Student: The target is a C2 domain-containing protein from Mucorales, possibly one domain of a longer chain. Its sequence: MQSSSLLGELVVVALKATTREQDPFCVFRVNEIMKRTKTDYGGGSYPIWDDQVNIPIRHGPYQMRVQVFNKDMSPNHLMGEAVIDLSKVMREKEHDGYFPLMCRGQPSGEIYLELTFYLAVREQWKRI
The binder is an antibody Fv, with heavy chain H: and light chain L:, each numbered sequentially from its first residue. The starting sequence: VH: QVQLLESGAVLARPGTSVKISCKASGFKHALLIMHWVKQRPGQGLEWIGGNFPEYGRTMYDPKFQGRVTITADTSTSTVFMELSSLRSEDTAVYYCARGRAQTLAYWGQGTLVTVSS VL: DIQMTQSPSSLSASVGDRVTITCKASQDIDNRLSWYQQKPEKAPKSLIYYASYLEDGVPSRFSGSGSGTDYTLTISSLQPEDFATYYCLQNSLNRSTFGGGTKVEIK

Predicted complex (target, then binder):
């Protein structure tokens, strides 16, 4: 019997972006999973993270919300967002490129991501 | 296909400067984030600094701040490290490395710098 | 500033042994830790990134584990080509710190 419904793992490398604020970080959401990059303190309009998050994929819908925030005392300020369809990376295993960011319906920059999808290794689990 | 090729070994006197190079080829973003790492003979690895030429950003370990200058020439995909006021403890192999996803994924062959009277 | 304490500084082992090497960070680094292998007179080679993910071409006998401040590299069955010095690295956006290294020698 399968012990898990894991389909695979999405690896997101958030390299850089264009944005408007001083201390940006990224948040990635797929279903109930939320992961973030480190904050690029002093990154300004051209943040560099070169940071990775790993997100287990168990079920659809296969979409990822990307949000770039400026770190603030409270609350963090949303600077741009996108919804990325994961069907391409899940099919082709890789999807690298610039993704446009929108804030309140207006273009607000772009983010460069390298997406990689690793299929779960399917094994027969031995009963104890 | 990807390669980081460093300049040749250097013999220098104390109090002088040395500038070594690292040419990147075969990378999609050839000079995205480039690092320099020091290793004295028989010793461990020591991070010197990093450079992101596209945005003109450079970061240094405090131990090297003021003596090290990291620069880049994006037209030739080459990163440089200049170390000034050389001392005997600067005798080391200097590696360039290219970052990927919080790792130093690709390494140059190393440049031996020897500082002797 | 983040300190990395790597242990042991050296060890002797036989082919087939299970070897473990640890790195402890002075603060939570949230799996931003990588492992490197270096043989004499060679550049380091990346083995493991993001605490537990093997680089392409790295044998499956290598594994990484840990979280927070405590991280481990394991070689499940030591092979002759694994005698080398191993380093961990924490990577932050502004600074990186290597552990002191672990020399693995043949017994």
């Amino acid at each position: 019997m399968q012990s898990s419904s894991l389909l695979g793992e999405l690896v997101v490398v958030a390299l850089k972006a264009t944005t408007r604020e001083q201390d940006p970080f990224c948040v990635f959401r797929v279903n109930e999973i939320m992961k973030r990059t480190k904050t690029d303190y002093g990154g300004g309009s051209y943040p560099i993270w070169d940071d990775q998050v790993n997100i287990p994929i168990r079920h659809g819908p296969y979409q990822m919300r990307v949000q770039v925030f400026n770190k603030d005392m409270s609350p963090n300020h949303l600077m741009g967002e996108a919804v990325i369809d994961l069907s391409k990376v899940m099919r082709e295993k890789e999807h690298d490129g610039y993704f446009p960011l929108m804030c309140r319906g207006q273009p607000s920059g772009e983010i460069y991501l390298e997406l990689t999808f690793y299929l779960a290794v399917r094994e027969q689990w031995k009963r104890i | 296909q990807v390669q980081l090729l460093e300049s040749g070994a250097v013999l220098a006197r104390p109090g002088t400067s040395v500038k070594i190079s690292c040419k990147a080829s075969g990378f999609k973003h050839a000079l995205l984030i480039m690092h320099w790492v020091k290793q004295r003979p028989g010793q461990g690895l020591e991070w010197i600094g990093g450079n992101f030429p596209e945005y003109g950003r450079t970061m240094y370990d405090p131990k090297f701040q003021g003596r090290v200058t990291i620069t880049a020439d994006t037209s030739t995909s080459t990163v440089f490290m200049e170390l000034s006021s050389l001392r005997s403890e600067d005798t080391a192999v200097y590696y360039c490395a290219r970052g990927r996803a919080q790792t130093l994924a690709y390494w140059g062959q190393g440049t031996l710098v020897t500082v002797s009277s | 500033d983040i300190q990395m304490t790597q242990s042991p500084s050296s060890l002797s082992a036989s082919v087939g042994d299970r070897v473990t090497i640890t790195c402890k960070a002075s603060q939570d680094i949230d799996n931003r830790l990588s492992w490197y292998q270096q043989k004499p007179e060679k550049a380091p080679k990346s083995l493991i990134y993001y605490a537990s993910y093997l680089e392409d071409g790295v044998p499956s006998r290598f594994s990484g584990s840990g979280s927070g401040t405590d991280y481990t590299l394991t070689i499940s069955s030591l092979q002759p080509e694994d005698f080398a010095t191993y380093y961990c690295l924490q990577n932050s956006l502004n600074r990186s710190t290597f552990g002191g290294g672990t020399k693995v020698e043949i017994k």
How does this design sit on the target?

Tutor: First, a caution: the structures here are computed, and every shift in binding is read from how a structure prediction model rates each variant's interface, so nothing has been measured. In the starting model, both chains cover a patch of strands and nearby loops. On the heavy chain, H:Glu54 pairs with the target's Lys16 and H:Arg57 with its Asp40, while H:Leu32, H:Ile33 and H:Phe52 lie against Leu15, Ile48 and Asp50. H:Tyr55 spans Lys16, Tyr46 and Ile48, and H:His29 meets Tyr112. In CDR-H3, H:Ala101 and H:Gln102 both hydrogen-bond to Asp50 through their backbones. On the light chain, L:Arg32 forms a salt bridge with Asp51, and L:Tyr49, L:Tyr50 and L:Tyr53 cover Gln52, Asn54 and Glu9.

Student: Would it be possible for you to tell me how binding shifts, if at all, with the L:R32E/Y50T/N91D variant?

Tutor: It shifts downward, by a large margin in the predictions, so the starting design remains the best design so far. L:Arg32 in CDR-L1 was paired with the target's Asp51 and hydrogen-bonded to the backbone of Arg36 and Gln52. L:Tyr50 covered Gln52 and Asn54, and L:Asn91 only grazed Lys38. The model can't place the variant with confidence, so there are no new contacts to read. Glutamate facing Asp51 would set two negative charges together, a likely problem, though three changes came at once.

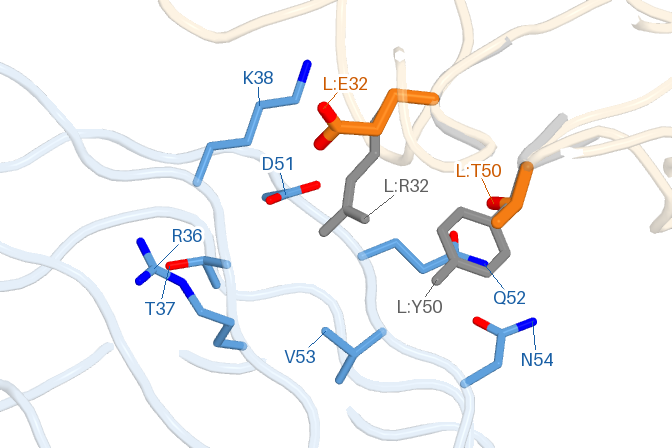
Close-up of L:R32E and L:Y50T laid onto the earlier pose, old side chains gray, new ones orange, and target residues Arg36, Lys38, Asp51, Gln52 and Asn54 among those in blue. These views use one predicted model apiece and draw its polar contacts as dashes; the text goes by what most predictions agree on, which may be fewer bonds.

Student: Is it correct to say that the H:E54D/H:Y55V/L:R32Y variant outperforms the best design so far in binding the target?

Tutor: Incorrect; it is predicted to underperform, and the starting design stays in place. In CDR-H2, H:Glu54 held Lys16, and H:Tyr55 packed on Lys16, Tyr46 and Ile48 while hydrogen-bonding to the backbone of Ala17. L:Arg32 is replaced again, this time by a neutral tyrosine that can't form a salt bridge with Asp51. That may matter, but no trustworthy pose emerges, and the three changes can't be separated here.

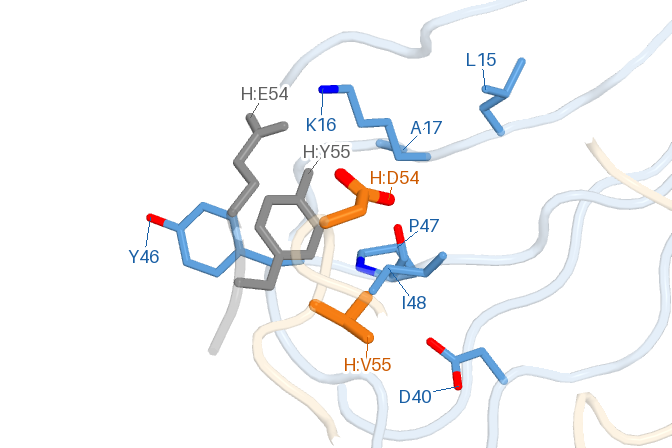
Close-up of H:Y55V and H:E54D laid onto the earlier pose, with target residues including Lys16, Ala17, Tyr46 and Ile48.

Student: Will H:I33Y let the binder engage the target more strongly?

Tutor: No, less strongly, according to the prediction, and the change is dropped. H:Ile33 in CDR-H1 packs on the target's Ile48 and Asp50. Tyrosine is larger and more polar, so it may fit this partly greasy spot less well. Since the model isn't sure where the variant sits, that remains a guess.

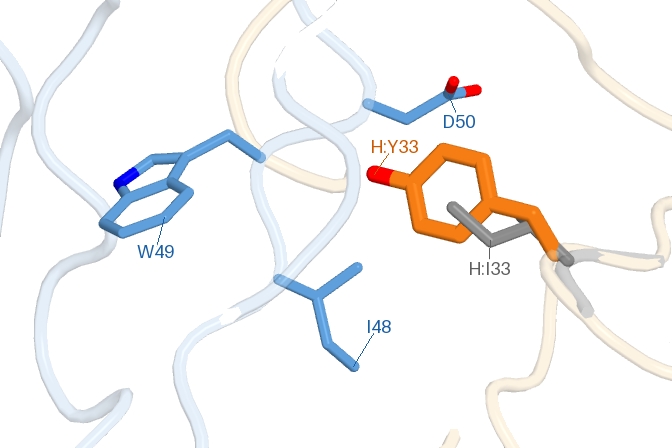
Close-up of H:I33Y laid onto the earlier pose, with target residues Ile48, Trp49 and Asp50.

Student: In terms of binding, is the H:R57F variant an improvement or a regression over the best design so far?

Tutor: A regression, in the model's view, so H:Arg57 stays. This CDR-H2 arginine pairs with the target's Asp40 and also lies on Ile48. Phenylalanine could still offer a greasy surface to Ile48, but it has no charge for Asp40, which probably explains the drop. Again, the variant's own pose is too uncertain to check.

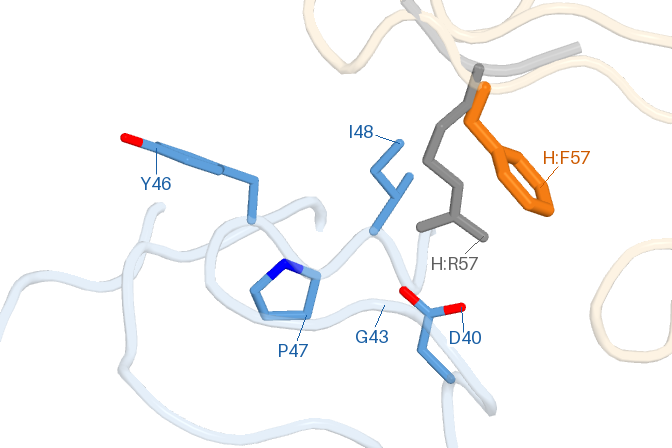
Close-up of H:R57F laid onto the earlier pose, with target residues Asp40, Gly43, Tyr46, Pro47 and Ile48.

Student: Real talk, is H:E54D/Y55V/A101L bad news for binding?

Tutor: No, good news: predicted binding rises, and all three changes carry forward. H:Asp54 keeps the salt bridge with Lys16 and adds a hydrogen bond to Tyr98. H:Val55 still packs on Tyr46 and Ile48 but gives up Lys16 and the Ala17 backbone. H:Leu101 no longer packs on Val13 and Gln52, and its backbone hydrogen bond moves from Asp50 to Glu114. The whole binder shifts, bringing H:His29 onto Tyr98, H:Leu32 onto Tyr112 and H:Phe52 onto Leu15, while L:Tyr50 leaves Asn54. The first two changes also appeared in a weaker design, alongside L:R32Y, so their effect depends on their company, and no single change earns the credit.

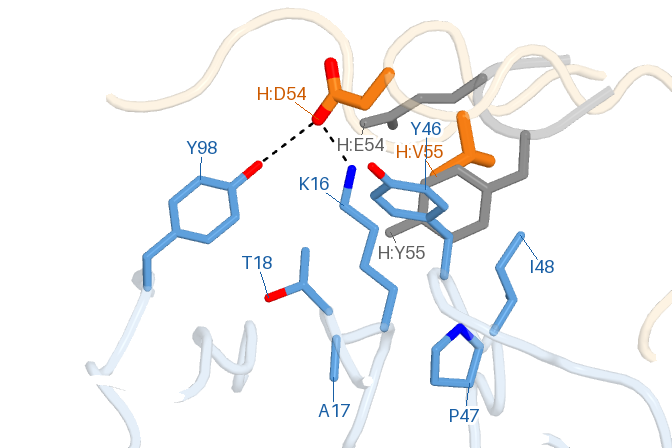
Close-up of H:Y55V and H:E54D, with target residues including Lys16, Ala17, Tyr46, Ile48 and Tyr98.

Student: Would it be possible for you to tell me how binding shifts, if at all, with the H:L32I/H:L101V/L:L93M variant?

Tutor: It shifts downward in the predictions, and none of the three is kept. H:Ile32 stays on Tyr112. H:Val101 keeps the backbone hydrogen bond to Glu114 and even gains packing on Val11, and H:Arg100 picks up a hydrogen bond to the backbone of Leu115. On the other side, L:Met93 loses the contact L:Leu93 made with Ile48, and H:Phe52 comes off Leu15. Those lost greasy contacts may outweigh the gains.

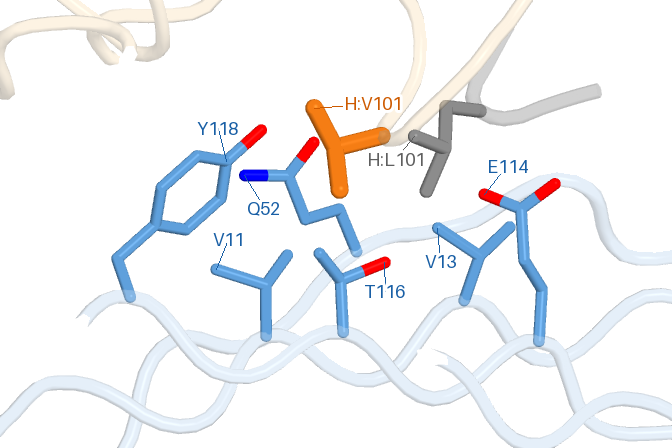
Close-up of H:L101V, with target residues including Val11, Val13, Gln52 and Glu114.

Student: Is it correct to say that the H:L104F/L:N91Y/L:S92D variant outperforms the best design so far?

Tutor: Correct; it is predicted to outperform it, and all three changes are carried forward. Only one of them reaches the target: L:Asn91 in CDR-L3 barely met Asp50, whereas L:Tyr91 packs on it and hydrogen-bonds to it. H:Phe104 and L:Asp92 touch nothing on the target, as was true of the residues they replace. Elsewhere, H:Ile33 gains Asp50, H:Phe52 gains Lys16 and L:Tyr50 regains Asn54, while H:Val55 leaves Tyr46. The larger, polar-tipped tyrosine is a plausible source of the gain, but the trio wasn't split.

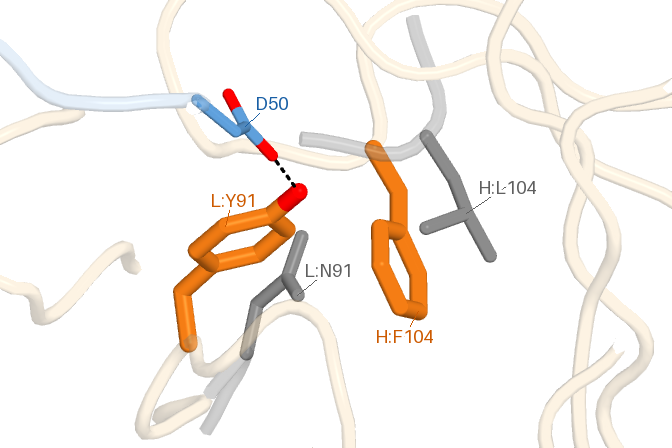
Close-up of L:N91Y and H:L104F, with target residue Asp50.

Student: Will H:H29M/L:Y50N/L:L54W let the binder engage the target more strongly?

Tutor: No, less strongly, by the model's estimate, and the best design so far is unchanged. H:Met29 keeps Tyr98 and Tyr112 but loses Gly97. L:Asn50 swaps packing on Asn54 for a hydrogen bond to Gln52, though L:Tyr53 then covers Asn54. L:Trp54 makes a backbone hydrogen bond to Tyr118 and packs on Arg122 and Glu123, where L:Leu54 had only brushed Tyr118. H:Ile33 loses Asp50. With so many contacts gained, the contact list doesn't really explain the decline.

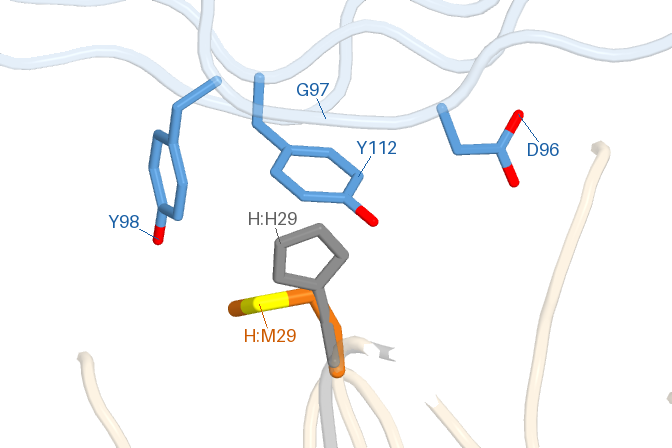
Close-up of H:H29M, with target residues Asp96, Gly97, Tyr98 and Tyr112.

Student: In terms of binding, is H:I33Y, now on the updated background, an improvement or a regression?

Tutor: A regression, as predicted, so H:Ile33 remains. Here the isoleucine packs on Leu15 and Asp50, while the tyrosine only skims Asp50. H:Phe52 also comes away from Lys16. This time the pose can be read, and it fits the idea that a bulkier, more polar side chain settles poorly beside Leu15.

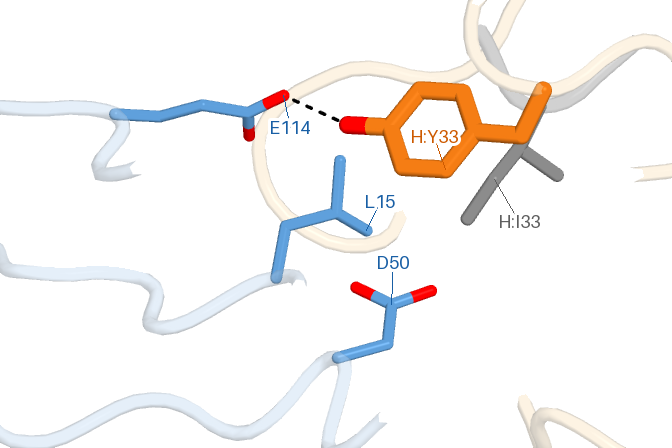
Close-up of H:I33Y, with target residues Leu15, Asp50 and Glu114.

Student: Real talk, is H:F52A/H:R100S/L:Y49R bad news for binding?

Tutor: Yes, binding suffers in the prediction, and all three are set aside. H:Phe52 covered Leu15, Lys16 and Ile48; H:Ala52 just grazes Ile48. H:Arg100 in CDR-H3 had salt bridges with Glu94 and Asp96, plus hydrogen bonds to Thr116 and the backbone of Leu115; H:Ser100 merely brushes Glu114. L:Arg49 keeps the hydrogen bond to Tyr118 but not the packing. H:Arg57 does regain its salt bridge with Asp40, which isn't enough. Losing a positive charge between two acidic residues probably hurts, though its share can't be isolated.

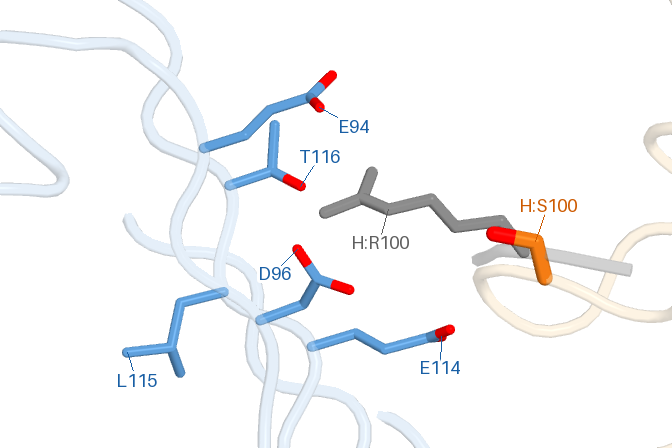
Close-up of H:R100S, with target residues Glu94, Asp96, Glu114, Leu115 and Thr116.

Student: Would it be possible for you to tell me how binding shifts, if at all, with the H:D54S variant?

Tutor: It shifts downward, and the predicted loss is large, so H:Asp54 stays. The aspartate forms a salt bridge with the target's Lys16. Serine is polar but uncharged, so that pairing is impossible, which is the likely reason. The model has no firm pose for the variant, but this is a lone change, so the drop belongs to it.

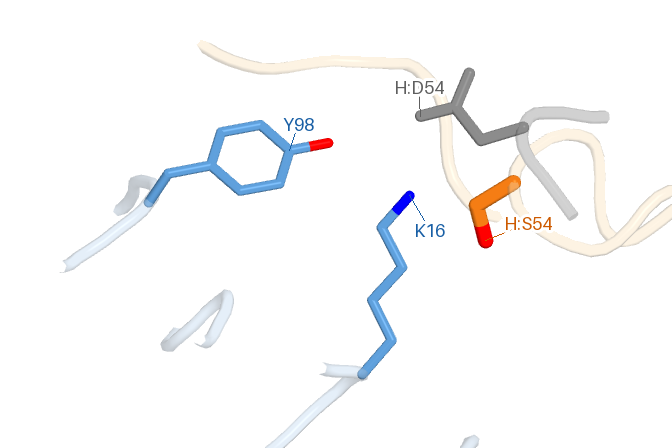
Close-up of H:D54S laid onto the earlier pose, with target residues Lys16 and Tyr98.

Student: Is it correct to say that the H:I33R/H:Q102T/L:Y91K variant outperforms the best design so far?

Tutor: Incorrect; it is predicted to underperform badly, and nothing is kept. H:Ile33 packed on Leu15 and Asp50, H:Gln102 hydrogen-bonded to the backbone of Asp50, and L:Tyr91 both packed on and hydrogen-bonded to Asp50. Two new positive charges near an aspartate might sound attractive, so charge alone doesn't account for the result. Without a dependable pose, the cause stays open.

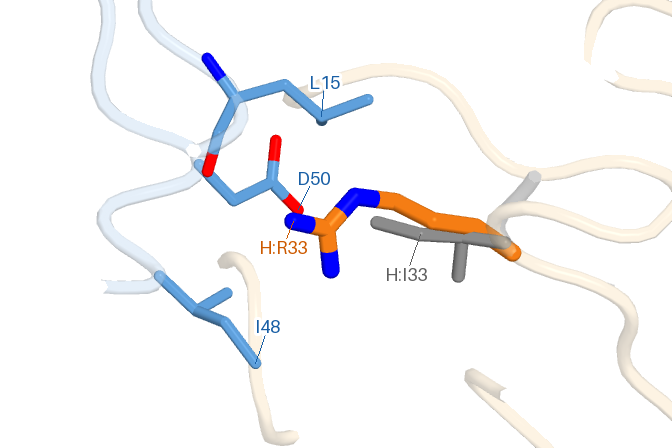
Close-up of H:I33R laid onto the earlier pose, with target residues Leu15, Ile48 and Asp50.

Student: Will L:E55L let the binder engage the target more strongly?

Tutor: Yes, more strongly, the model predicts, and L:Leu55 is carried forward. Curiously, neither the old glutamate nor the new leucine in CDR-L2 touches the target. The differences lie elsewhere: H:Gln102 now packs on Asp50, and L:Tyr49 on Val11 and Gln52, while H:Ile33 loses its packing on Asp50 and L:Tyr50 its packing on Asn54. As the only change, it earns the credit, but the contacts don't show how it works.

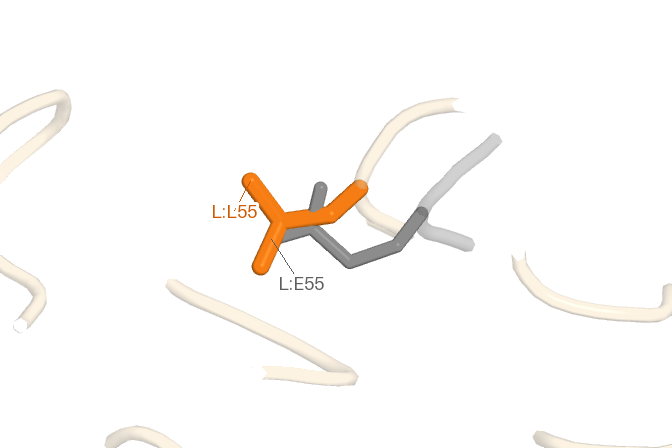
Close-up of L:E55L, with no target residue near enough to be drawn.

Student: In terms of binding, is the H:A30P/I33Y/A105G variant an improvement or a regression over the best design so far?

Tutor: Neither; it is predicted to perform on par, so it isn't adopted. Positions H:30 and H:105 make no target contact before or after. H:Ile33, which by now only grazed Leu15 and Asp50, becomes a tyrosine that grazes Asp50 alone. H:Val55 loses Ile48 and H:Arg100 loses its packing on Glu114. With H:Ile33 contributing so little contact in this pose, replacing it may simply cost less, or the other two changes may offset it.

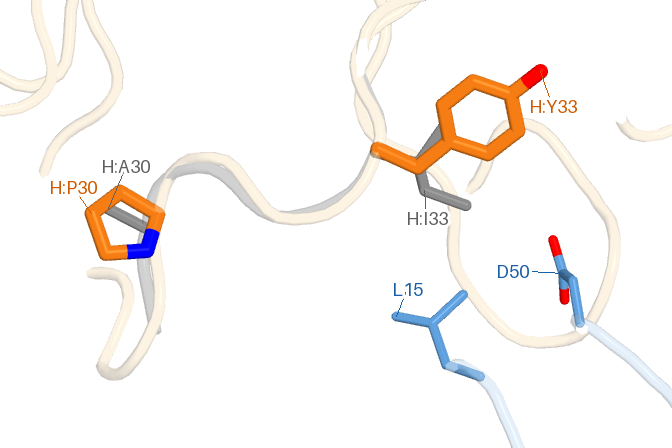
Close-up of H:I33Y and H:A30P, with target residues Leu15 and Asp50.

Student: Real talk, is H:L32A/H:F52Q/L:L93T bad news for binding?

Tutor: Yes, binding suffers, and heavily, in the prediction; all three are rejected. H:Leu32 packed on Leu15 and Tyr112, H:Phe52 on Leu15 and Ile48, and L:Leu93 on Ile48. Each replacement is smaller or more polar, so the greasy patch around Leu15 and Ile48 probably loses much of its cover. The model finds no reliable pose, and the damage can't be divided among the three.

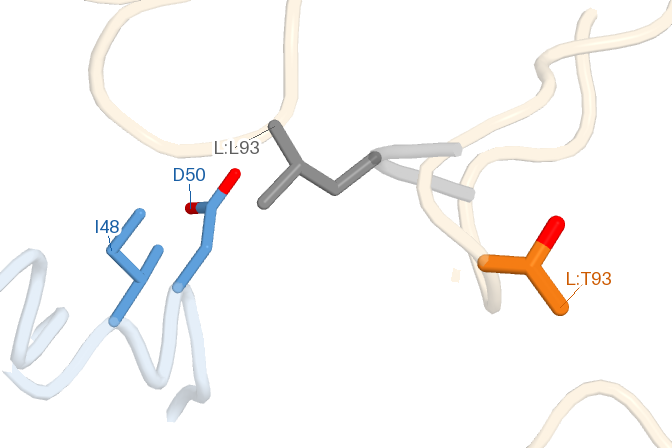
Close-up of L:L93T laid onto the earlier pose, with target residues Ile48 and Asp50.

Student: Would it be possible for you to tell me how binding shifts, if at all, with the H:A30P/H:A105G/L:R95L variant?

Tutor: It shifts upward in the predictions, and all three changes carry forward. None of these positions touches the target, before or after. H:Leu101 and H:Gln102 gain packing on Val13, while H:Asp54 loses its hydrogen bond to Tyr98, H:Val55 leaves Ile48 and H:Arg100 no longer packs on Glu94. That mixed exchange doesn't explain the gain, and the trio can't be untangled.

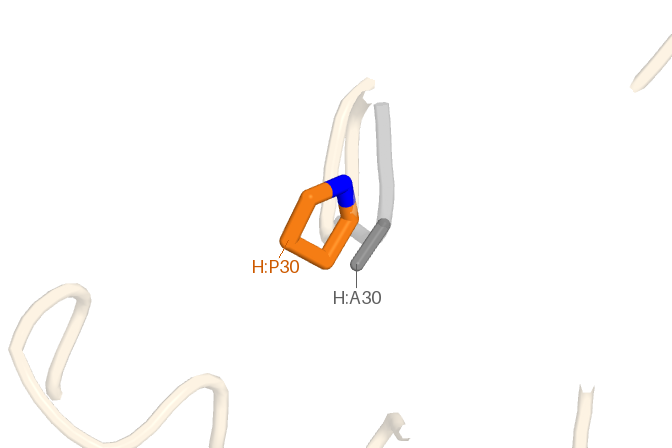
Close-up of H:A30P, with no target residue near enough to be drawn.

Student: Is it correct to say that the H:G99N variant outperforms the best design so far?

Tutor: Incorrect; predicted performance is on par, so H:Gly99 stays. The glycine barely met Glu114, and the asparagine doesn't reach the target. H:Asp54 recovers its hydrogen bond to Tyr98, H:Val55 trades Tyr46 for Ile48, and H:Arg100 packs on Glu94 again, but H:Gln102 loses its packing on Asp50. Gains and losses seem to cancel.

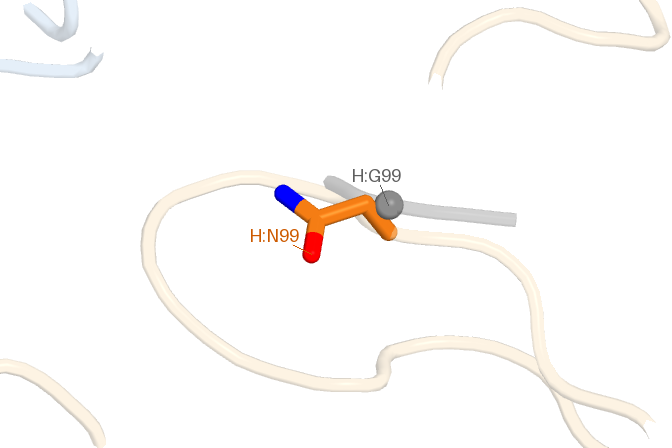
Close-up of H:G99N, with no target residue near enough to be drawn.

Student: Which design finishes as the best, and what does it contain?

Tutor: The one that brought in H:A30P/H:A105G/L:R95L. It also carries H:E54D/Y55V/A101L/L104F and L:E55L/N91Y/S92D, and it is predicted to bind far better than the start.
The final sequence: VH: QVQLLESGAVLARPGTSVKISCKASGFKHPLLIMHWVKQRPGQGLEWIGGNFPDVGRTMYDPKFQGRVTITADTSTSTVFMELSSLRSEDTAVYYCARGRLQTFGYWGQGTLVTVSS VL: DIQMTQSPSSLSASVGDRVTITCKASQDIDNRLSWYQQKPEKAPKSLIYYASYLLDGVPSRFSGSGSGTDYTLTISSLQPEDFATYYCLQYDLNLSTFGGGTKVEIK

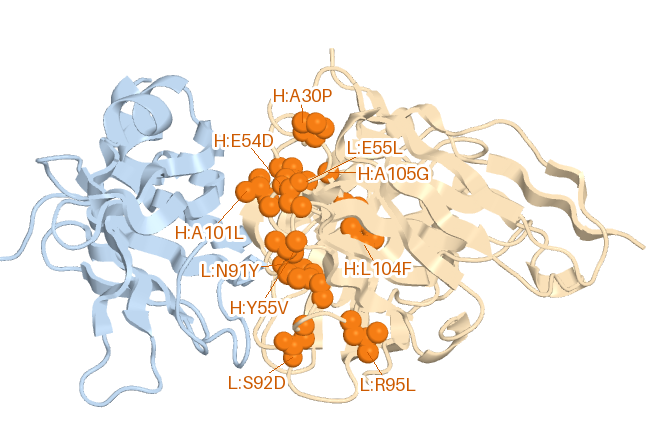
The whole final complex, target in pale blue and binder in pale orange, with the side chains that differ from the start as orange spheres.

Student: So what does this target want from a binder?

Tutor: The predictions favor matching its charges first. Lys16 wants an acid at H:54: aspartate serves in the final design, and serine alone is costly. Asp51 wants the positive charge of L:Arg32; both designs that replaced it fell, though always with other changes. Glu94 and Asp96 suit H:Arg100, whose loss was tested only in company. H:Arg57 is worth keeping too: phenylalanine did worse in the starting design, where the arginine paired with Asp40, although in the final model it rests on Ile48.

Next, the predictions favor covering Leu15, Ile48 and Tyr112 with greasy side chains: leucine at H:32, phenylalanine at H:52 and leucine at L:93. Small or polar substitutes there went with losses, but only in groups. Isoleucine is the safer choice at H:33, since tyrosine alone lost twice and only drew level alongside other changes. Around Asp50, Gln52 and Asn54, the light-chain tyrosines at 49, 50, 53 and 91 are sensible to keep, though their individual worth is untested.

Finally, avoid placing a negative charge at L:32 near Asp51, and don't judge a change by its contacts alone. L:E55L helps in the model without touching the target, while some designs that gained contacts still fell.